A nanobody against a GreA/GreB family transcription elongation factor

This site mixes exposed aliphatic and aromatic side chains with charged and polar ones, so a binder has to cover greasy surface without stranding polar groups away from water. It lies mostly on the strands and loops of a GreA/GreB family transcription elongation factor from Orenia marismortui. All structures and effects on binding described here are computed, not measured.

Target sequence: MVDKVELGCKVKLKDLIIELEHDYRIVDENMQDIKKQNFSYKSPFGQAVLGARKGEIVEVKSEAGIIKYKVLDIFER

Starting nanobody: QVQLQESGGGLVQAGGSLRLSCAASGRTFSLYRMGWFRQAPGKEREFVATINWSDGSTYYTDSVKGRFTISRDNAKNTVYLQMNSLKPDDTAVYYCAATDEDPNLTLIFLLYKYWGQGTQVTVSS

The two are predicted to dock like this:
């Protein structure tokens, strides 16, 4: 049982604008594969989500502005 | 590979309406999604509305729901933003954006690749 997002975790996030949920993995620097929803821990997405706890709202800064996600669940590997 | 040109901005009184247009050119058949964003002075750019190119589904930020309508004209490769019941808080530069990558991910806002130059909308009280 993990209580916060770590490298290697799968996380379920909810996009707070369109209210859709999806799973993502936080992966090592050379393992990023956006089509598989694997994001490097060094990416803006990874940095925003790393260390977050279930129920927290995280902000990802992008060219489209600040995007808010709610952490719904955290899974080990 | 895709160029976007906004038009239709201007000055309008509160309660009024404007219609923005965004014409896409280039490899437009590869587009999956287009949308509108806005940026007020001193603030971060924010999402306004988006439309899926293939199925026509739309999403709106809460502050514009019921007032703004995004639509598309496939024959003209153009999307529109009909803005009704305008408020001073709607004052911003409005940007059109598009992506040619839409794998049905919830990270759709992170995948916008092409951006227009922006059109100013000013709503006076």
């Amino acid at each position: 049982m993990v209580d916060k997002v770590e490298l290697g975790c799968k996380v379920k996030l909810k996009d707070l604008i369109i209210e859709l949920e999806h799973d993502y993995r936080i992966v090592d620097e050379n393992m990023q594969d956006i089509k598989k929803q694997n994001f490097s821990y060094k990416s803006p997405f990874g940095q925003a989500v790393l260390g977050a706890r279930k129920g927290e709202i995280v902000e990802v800064k992008s060219e489209a502005g600040i995007i808010k996600y709610k952490v719904l669940d955290i899974f080990e590997r | 590979q895709v160029q976007l040109q906004e038009s239709g901005g201007g000055l309008v009184q509160a309660g009024g309406s404007l219609r923005l247009s965004c014409a896409a050119s280039g490899r437009t058949f590869s587009l999956y999604r287009m949308g509108w964003f806005r940026q007020a002075p001193g603030k971060e750019r924010e999402f306004v509305a988006t439309i899926n190119w293939s199925d026509g589904s739309t999403y709106y930020t809460d502050s514009v729901k019921g007032r703004f309508t995004i639509s598309r004209d496939n024959a003209k490769n153009t999307v529109y933003l009909q803005m009704n019941s305008l408020k001073p808080d709607d004052t911003a530069v409005y940007y059109c954006a598009a992506t040619d990558e839409d794998p049905n991910l919830t990270l759709i806002f992170l995948l916008y690749k092409y951006w227009g130059q922006g059109t100013q909308v000013t709503v006076s009280s």

Numbering runs sequentially along each chain rather than by an antibody scheme; positions 101 to 112 always refer to the binder's CDR3 loop. Initially, this loop covers target residues including Ile17, Phe39, Phe45 and Val60, while the binder's framework rests against target Glu63 and Ala64. Each step is built on, and compared with, the best design so far.

The first step swaps arginine 33 to tyrosine in CDR1, proline 103 to valine, phenylalanine 109 to tyrosine and leucine 110 to tyrosine. The set is predicted to be beneficial and is kept. Val103 reaches target Ile34, Tyr109 trades target Ile17 for the stretch from Ala64 to Ile66, and Tyr110 adds a hydrogen bond to the backbone of target Phe45. Binder position 33 has no stable contact either way. The pose also moves, and no single swap can take the credit.

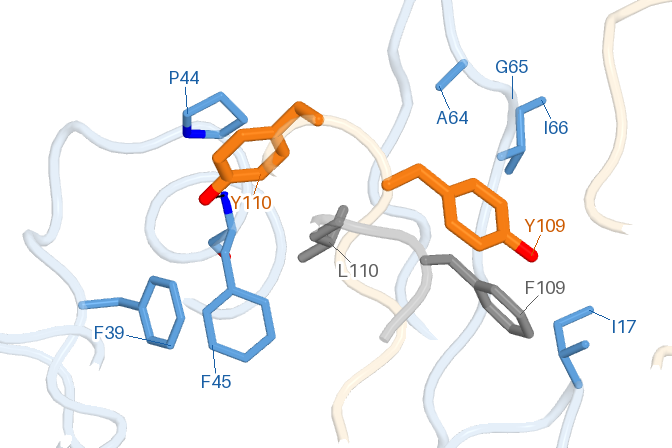
Phenylalanine 109 to tyrosine and leucine 110 to tyrosine near target Ile17, Phe45 and Ala64, with old side chains gray, new ones orange and target residues blue. Each close-up shows one of several predicted models, with close polar atoms joined by dashes; the text follows the consensus of the predictions, so the two can differ.

Swapping leucine 107 to glutamate and tyrosine 110 to methionine is predicted to be strongly deleterious. Leu107 lay against target Ile17 and Ile18, and Tyr110 against target Pro44, Phe45 and Val60. The variant cannot be placed reliably, so the cost of putting a charge on nonpolar surface is only a likely explanation.

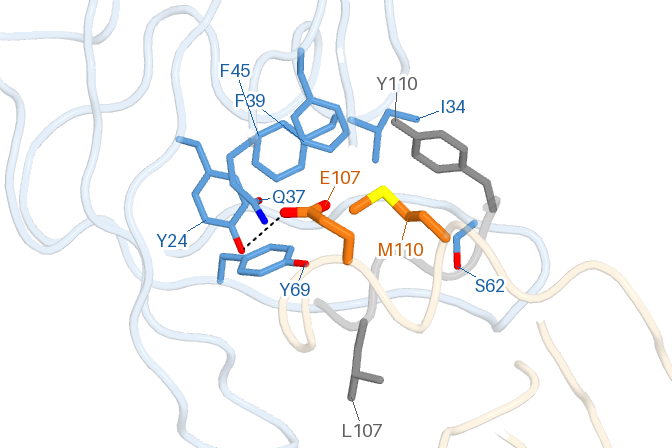
Leucine 107 to glutamate and tyrosine 110 to methionine, with target Tyr24, Phe39 and Phe45.

Next come tyrosine 59 to aspartate in CDR2, leucine 105 to tyrosine, isoleucine 108 to phenylalanine and tyrosine 110 to tryptophan, which together score far below the best design so far. The old residues covered target Ile18, Leu20, Phe39 and Phe45. Three larger rings may crowd the interface, but no trustworthy pose emerges to show it.

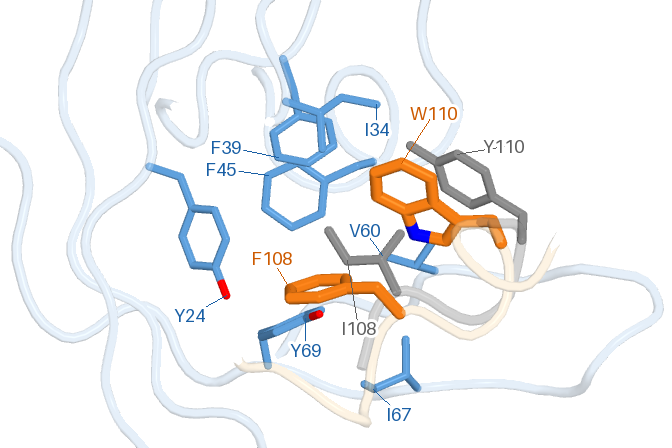
Isoleucine 108 to phenylalanine and tyrosine 110 to tryptophan, overlaid on the earlier pose beside target Phe39, Phe45 and Val60.

Changing tryptophan 53 to leucine in CDR2 and tyrosine 112 to leucine is predicted to be advantageous, and both are carried forward. Neither ring had a steady partner, and of the leucines only Leu112 grazes the target, at Glu63 and Ala64. The gain may be indirect: the binder resettles, and Glu101 forms a salt bridge with target Lys35.

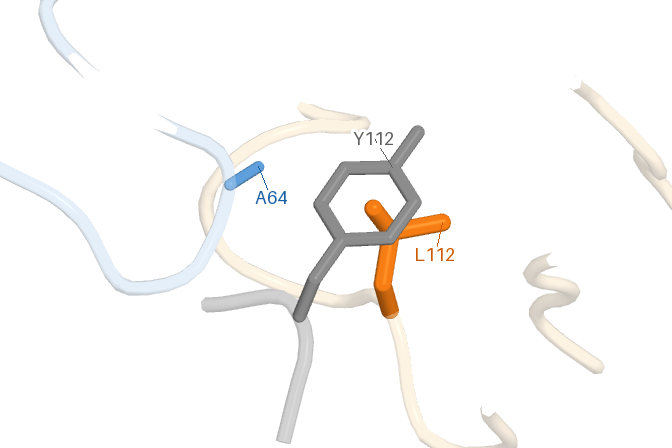
Tyrosine 112 to leucine beside target Ala64.

Asparagine 104 to proline scores above the best design so far and is retained. Both residues lean on target His22, and Thr106 actually loses a hydrogen bond to target Tyr24, so the contacts do not explain the gain. Proline may stiffen the loop in a useful shape.

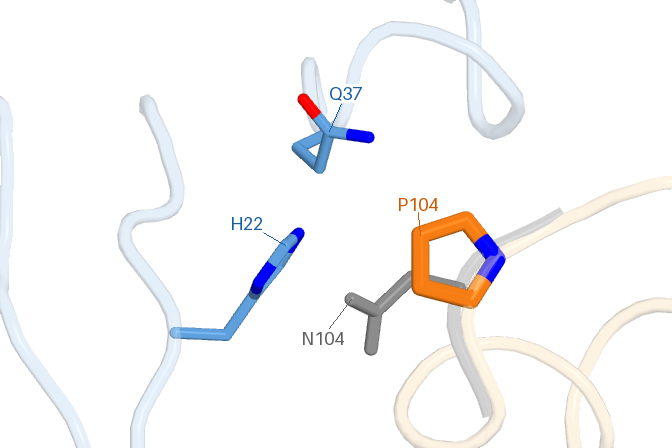
Asparagine 104 to proline, with target His22 and Gln37.

A step combining tyrosine 59 to serine in CDR2, proline 104 to leucine, leucine 107 to lysine and leucine 112 to serine is predicted to be severely damaging. No dependable pose results. Leu107 had been lying against target Gln37 and Phe39, where a charge may be unwelcome, though losing the proline could matter too.

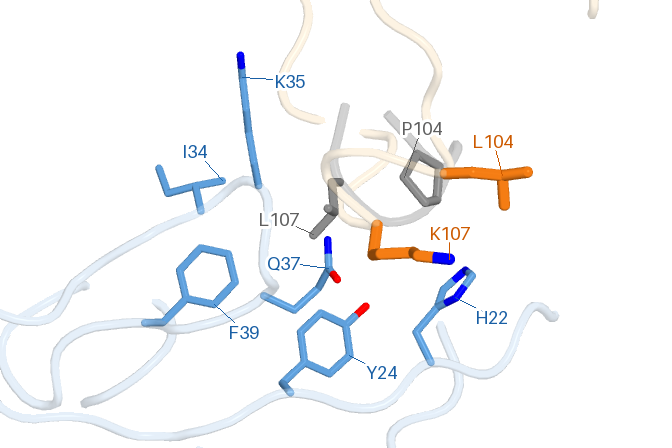
Leucine 107 to lysine and proline 104 to leucine near target His22, Gln37 and Phe39.

With tyrosine 109 to arginine and tyrosine 110 to aspartate, the prediction is strongly deleterious. Both rings covered nonpolar surface while making hydrogen bonds, Tyr109 to target Asp15 and Tyr110 to target Tyr69. The variant's placement is uncertain, but aspartate would plausibly be costly to bury among target Ile34, Phe39 and Val60.

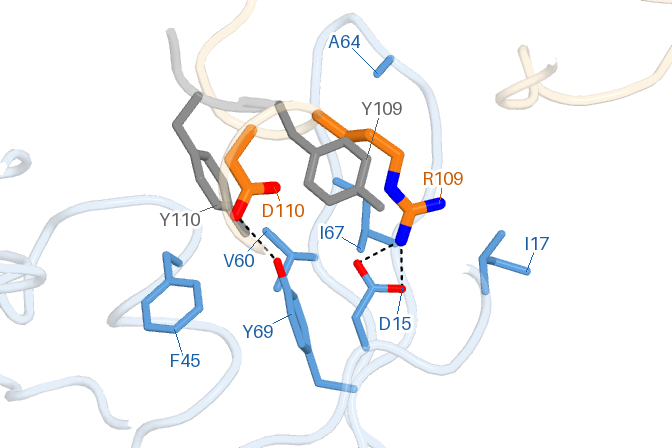
Tyrosine 109 to arginine and tyrosine 110 to aspartate, with target Asp15, Val60 and Tyr69.

Tyrosine 109 to valine, paired with leucine 111 to methionine, scores far below the best design so far. Valine keeps target Ile17 and Ile67 but loses Asp15 and Ala64, and several binder framework contacts disappear. Met111 touches target Ile34 just as leucine did, which makes the missing tyrosine the likelier cause.

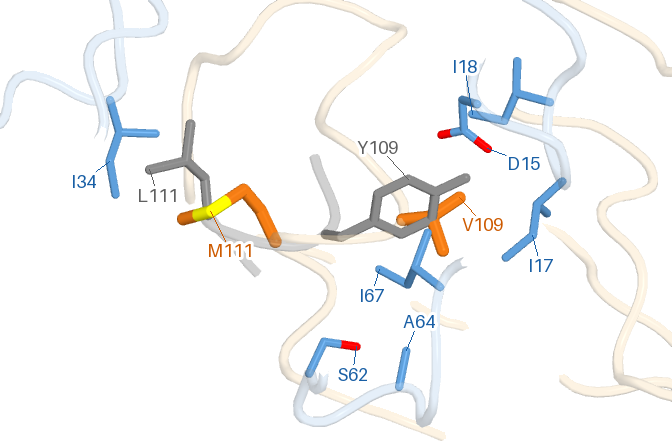
Tyrosine 109 to valine and leucine 111 to methionine near target Asp15, Ile17 and Ile34.

The swap of leucine 105 to methionine is predicted to be beneficial and joins the design. Either side chain rests on target Ile18, so the contacts offer no explanation. The more flexible methionine may simply fit that surface better.

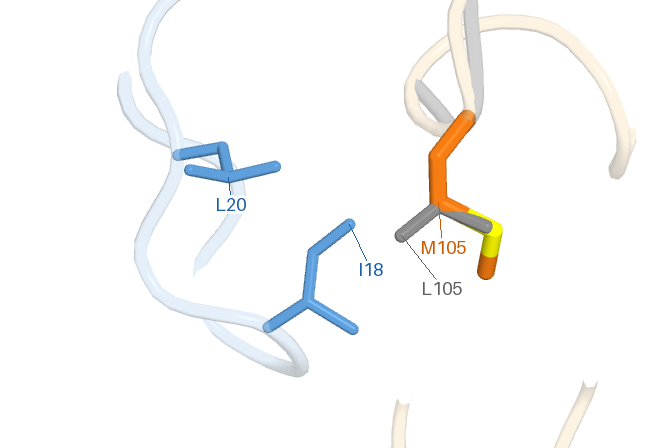
Leucine 105 to methionine beside target Ile18 and Leu20.

On its own, tyrosine 109 to arginine is predicted to be deleterious. Arginine forms a salt bridge with target Asp15 and still meets Ile17 and Ile67, but it leaves Ala64, and Glu101 loses its salt bridge with target Lys35. The new charge pair apparently does not repay these losses.

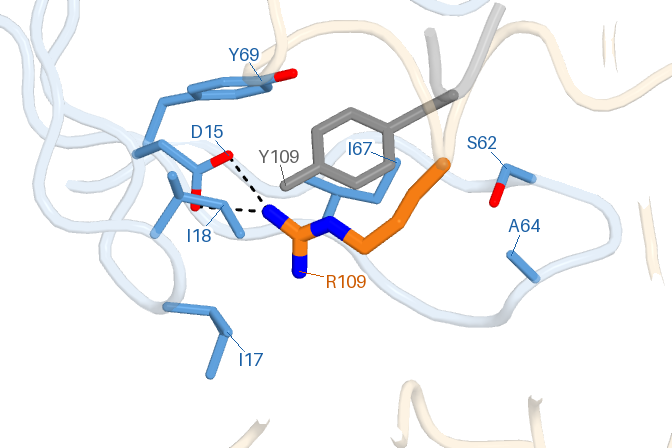
Tyrosine 109 to arginine among target Asp15, Ile17 and Ile67.

Leucine 112 to isoleucine is predicted to be neutral, so leucine stays. A glancing contact with target Glu63 and Ala64 vanishes, as does the hydrogen bond from binder Arg45 to the target backbone, suggesting that neither is decisive.

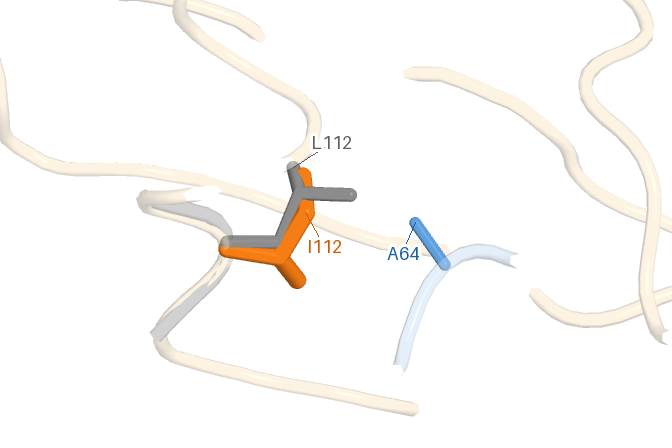
Leucine 112 to isoleucine beside target Ala64.

Changing leucine 107 to tyrosine is predicted to be very damaging. The ring keeps target His22, Tyr24 and Gln37 and gains a hydrogen bond to the backbone of target Asp23, but it loses Phe39. Nonpolar fit seems to count for more here than an added polar bond.

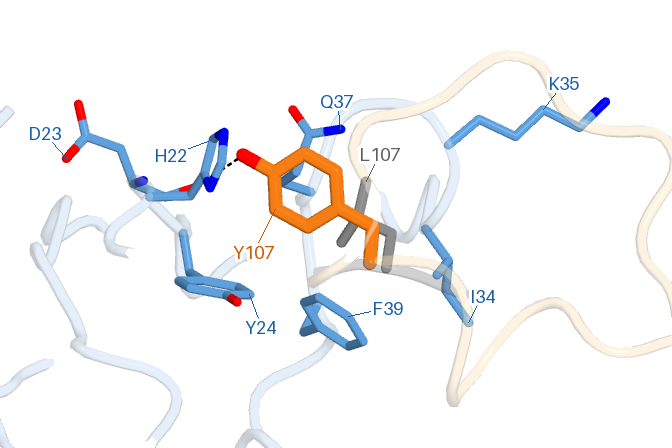
Leucine 107 to tyrosine, with target His22, Asp23, Tyr24 and Phe39.

Threonine 106 to leucine scores far below the best design so far. Leucine adds target Asp15 and Ile18 to threonine's partners, Leu20 and His22. Meanwhile Leu107 comes away from target His22 and Tyr24, and Tyr109 loses its packing against target Asp15, as though the larger side chain displaces its neighbors.

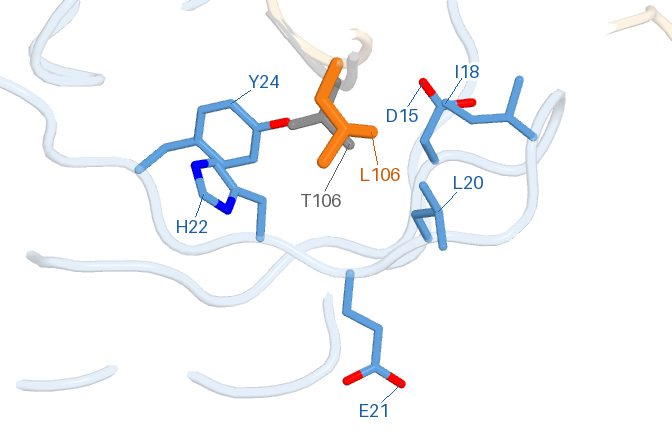
Threonine 106 to leucine near target Asp15, Ile18, Leu20 and His22.

Together, threonine 106 to isoleucine and tyrosine 109 to phenylalanine are predicted to be strongly deleterious. Isoleucine spreads onto the same residues as leucine did, and Leu107 again leaves target His22. Phenylalanine lacks the hydroxyl that bonded to target Asp15. Either swap, or both, could be responsible.

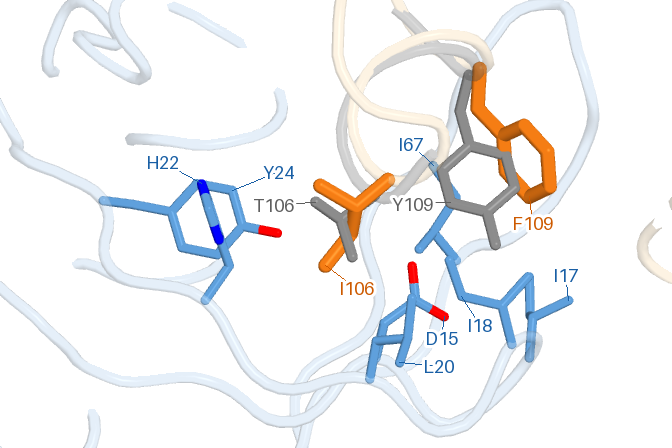
Threonine 106 to isoleucine and tyrosine 109 to phenylalanine, with target Asp15, Ile17 and His22.

Another step swaps glutamate 101 to leucine, tyrosine 109 to phenylalanine, tyrosine 110 to leucine and leucine 112 to valine, and is predicted to be severely damaging. Nonpolar contacts persist, but the salt bridge to target Lys35 and the hydrogen bonds to target Asp15 and Tyr69 all go. Greasy contact alone appears insufficient.

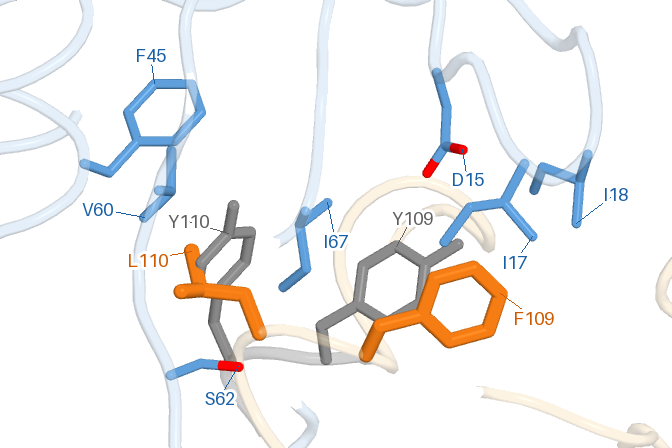
Tyrosine 109 to phenylalanine and tyrosine 110 to leucine near target Asp15, Phe45 and Val60.

Tyrosine 110 to isoleucine scores below the best design so far. Isoleucine keeps target Val60 and Ser62 and picks up Phe45, but gives up Ile34, Phe39 and the hydrogen bond to Tyr69. Tyrosine's reach and its hydroxyl probably both contribute.

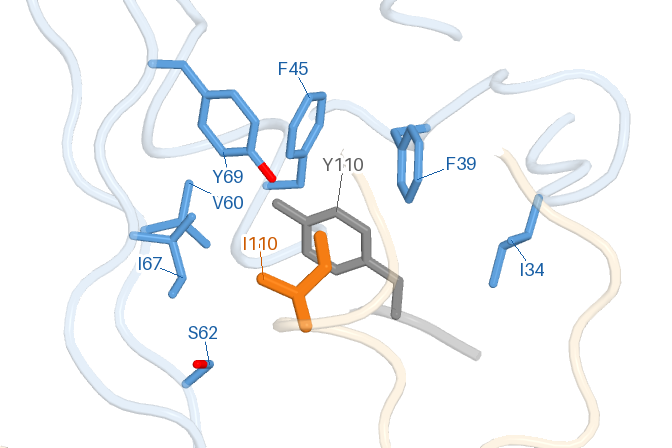
Tyrosine 110 to isoleucine among target Ile34, Phe39, Val60 and Tyr69.

The overall best design is the one completed by leucine 105 to methionine. It differs from the starting nanobody by carrying Tyr33, Leu53, Val103, Pro104, Met105, Tyr109, Tyr110 and Leu112. It scores far above the start, and its interface is predicted with confidence.

Final nanobody: QVQLQESGGGLVQAGGSLRLSCAASGRTFSLYYMGWFRQAPGKEREFVATINLSDGSTYYTDSVKGRFTISRDNAKNTVYLQMNSLKPDDTAVYYCAATDEDVPMTLIYYLLKYWGQGTQVTVSS

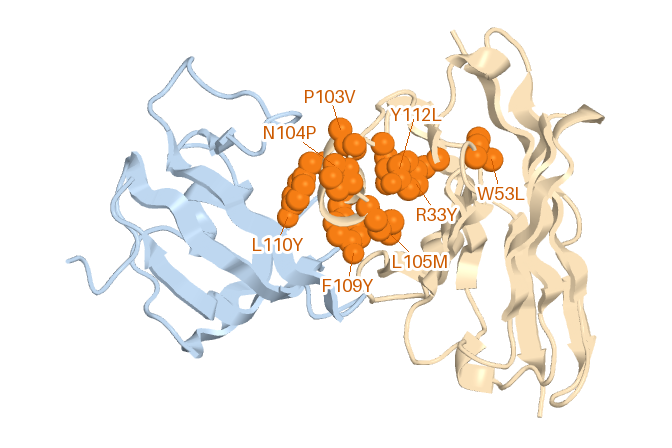
The final complex, with the target pale blue, the binder pale orange and side chains that differ from the start as orange spheres.

Against this target, the predictions favor an interface carried by CDR3 positions 106, 107, 109 and 110, with framework support around target Lys61 and Ala64. They prefer tyrosine at both 109 and 110, where rings cover nonpolar surface while hydrogen bonding to target Asp15 and Tyr69. They favor leucine at 107 against target Tyr24 and Phe39, and a small threonine at 106 that seems to leave its neighbors room. Proline at 104 and methionine at 105 each help, while Glu101 pairing with target Lys35 looks useful but is never tested alone. They disfavor added bulk at 106 or 107, replacing either tyrosine and, on the weaker evidence of combined swaps, charge at 107 or 110.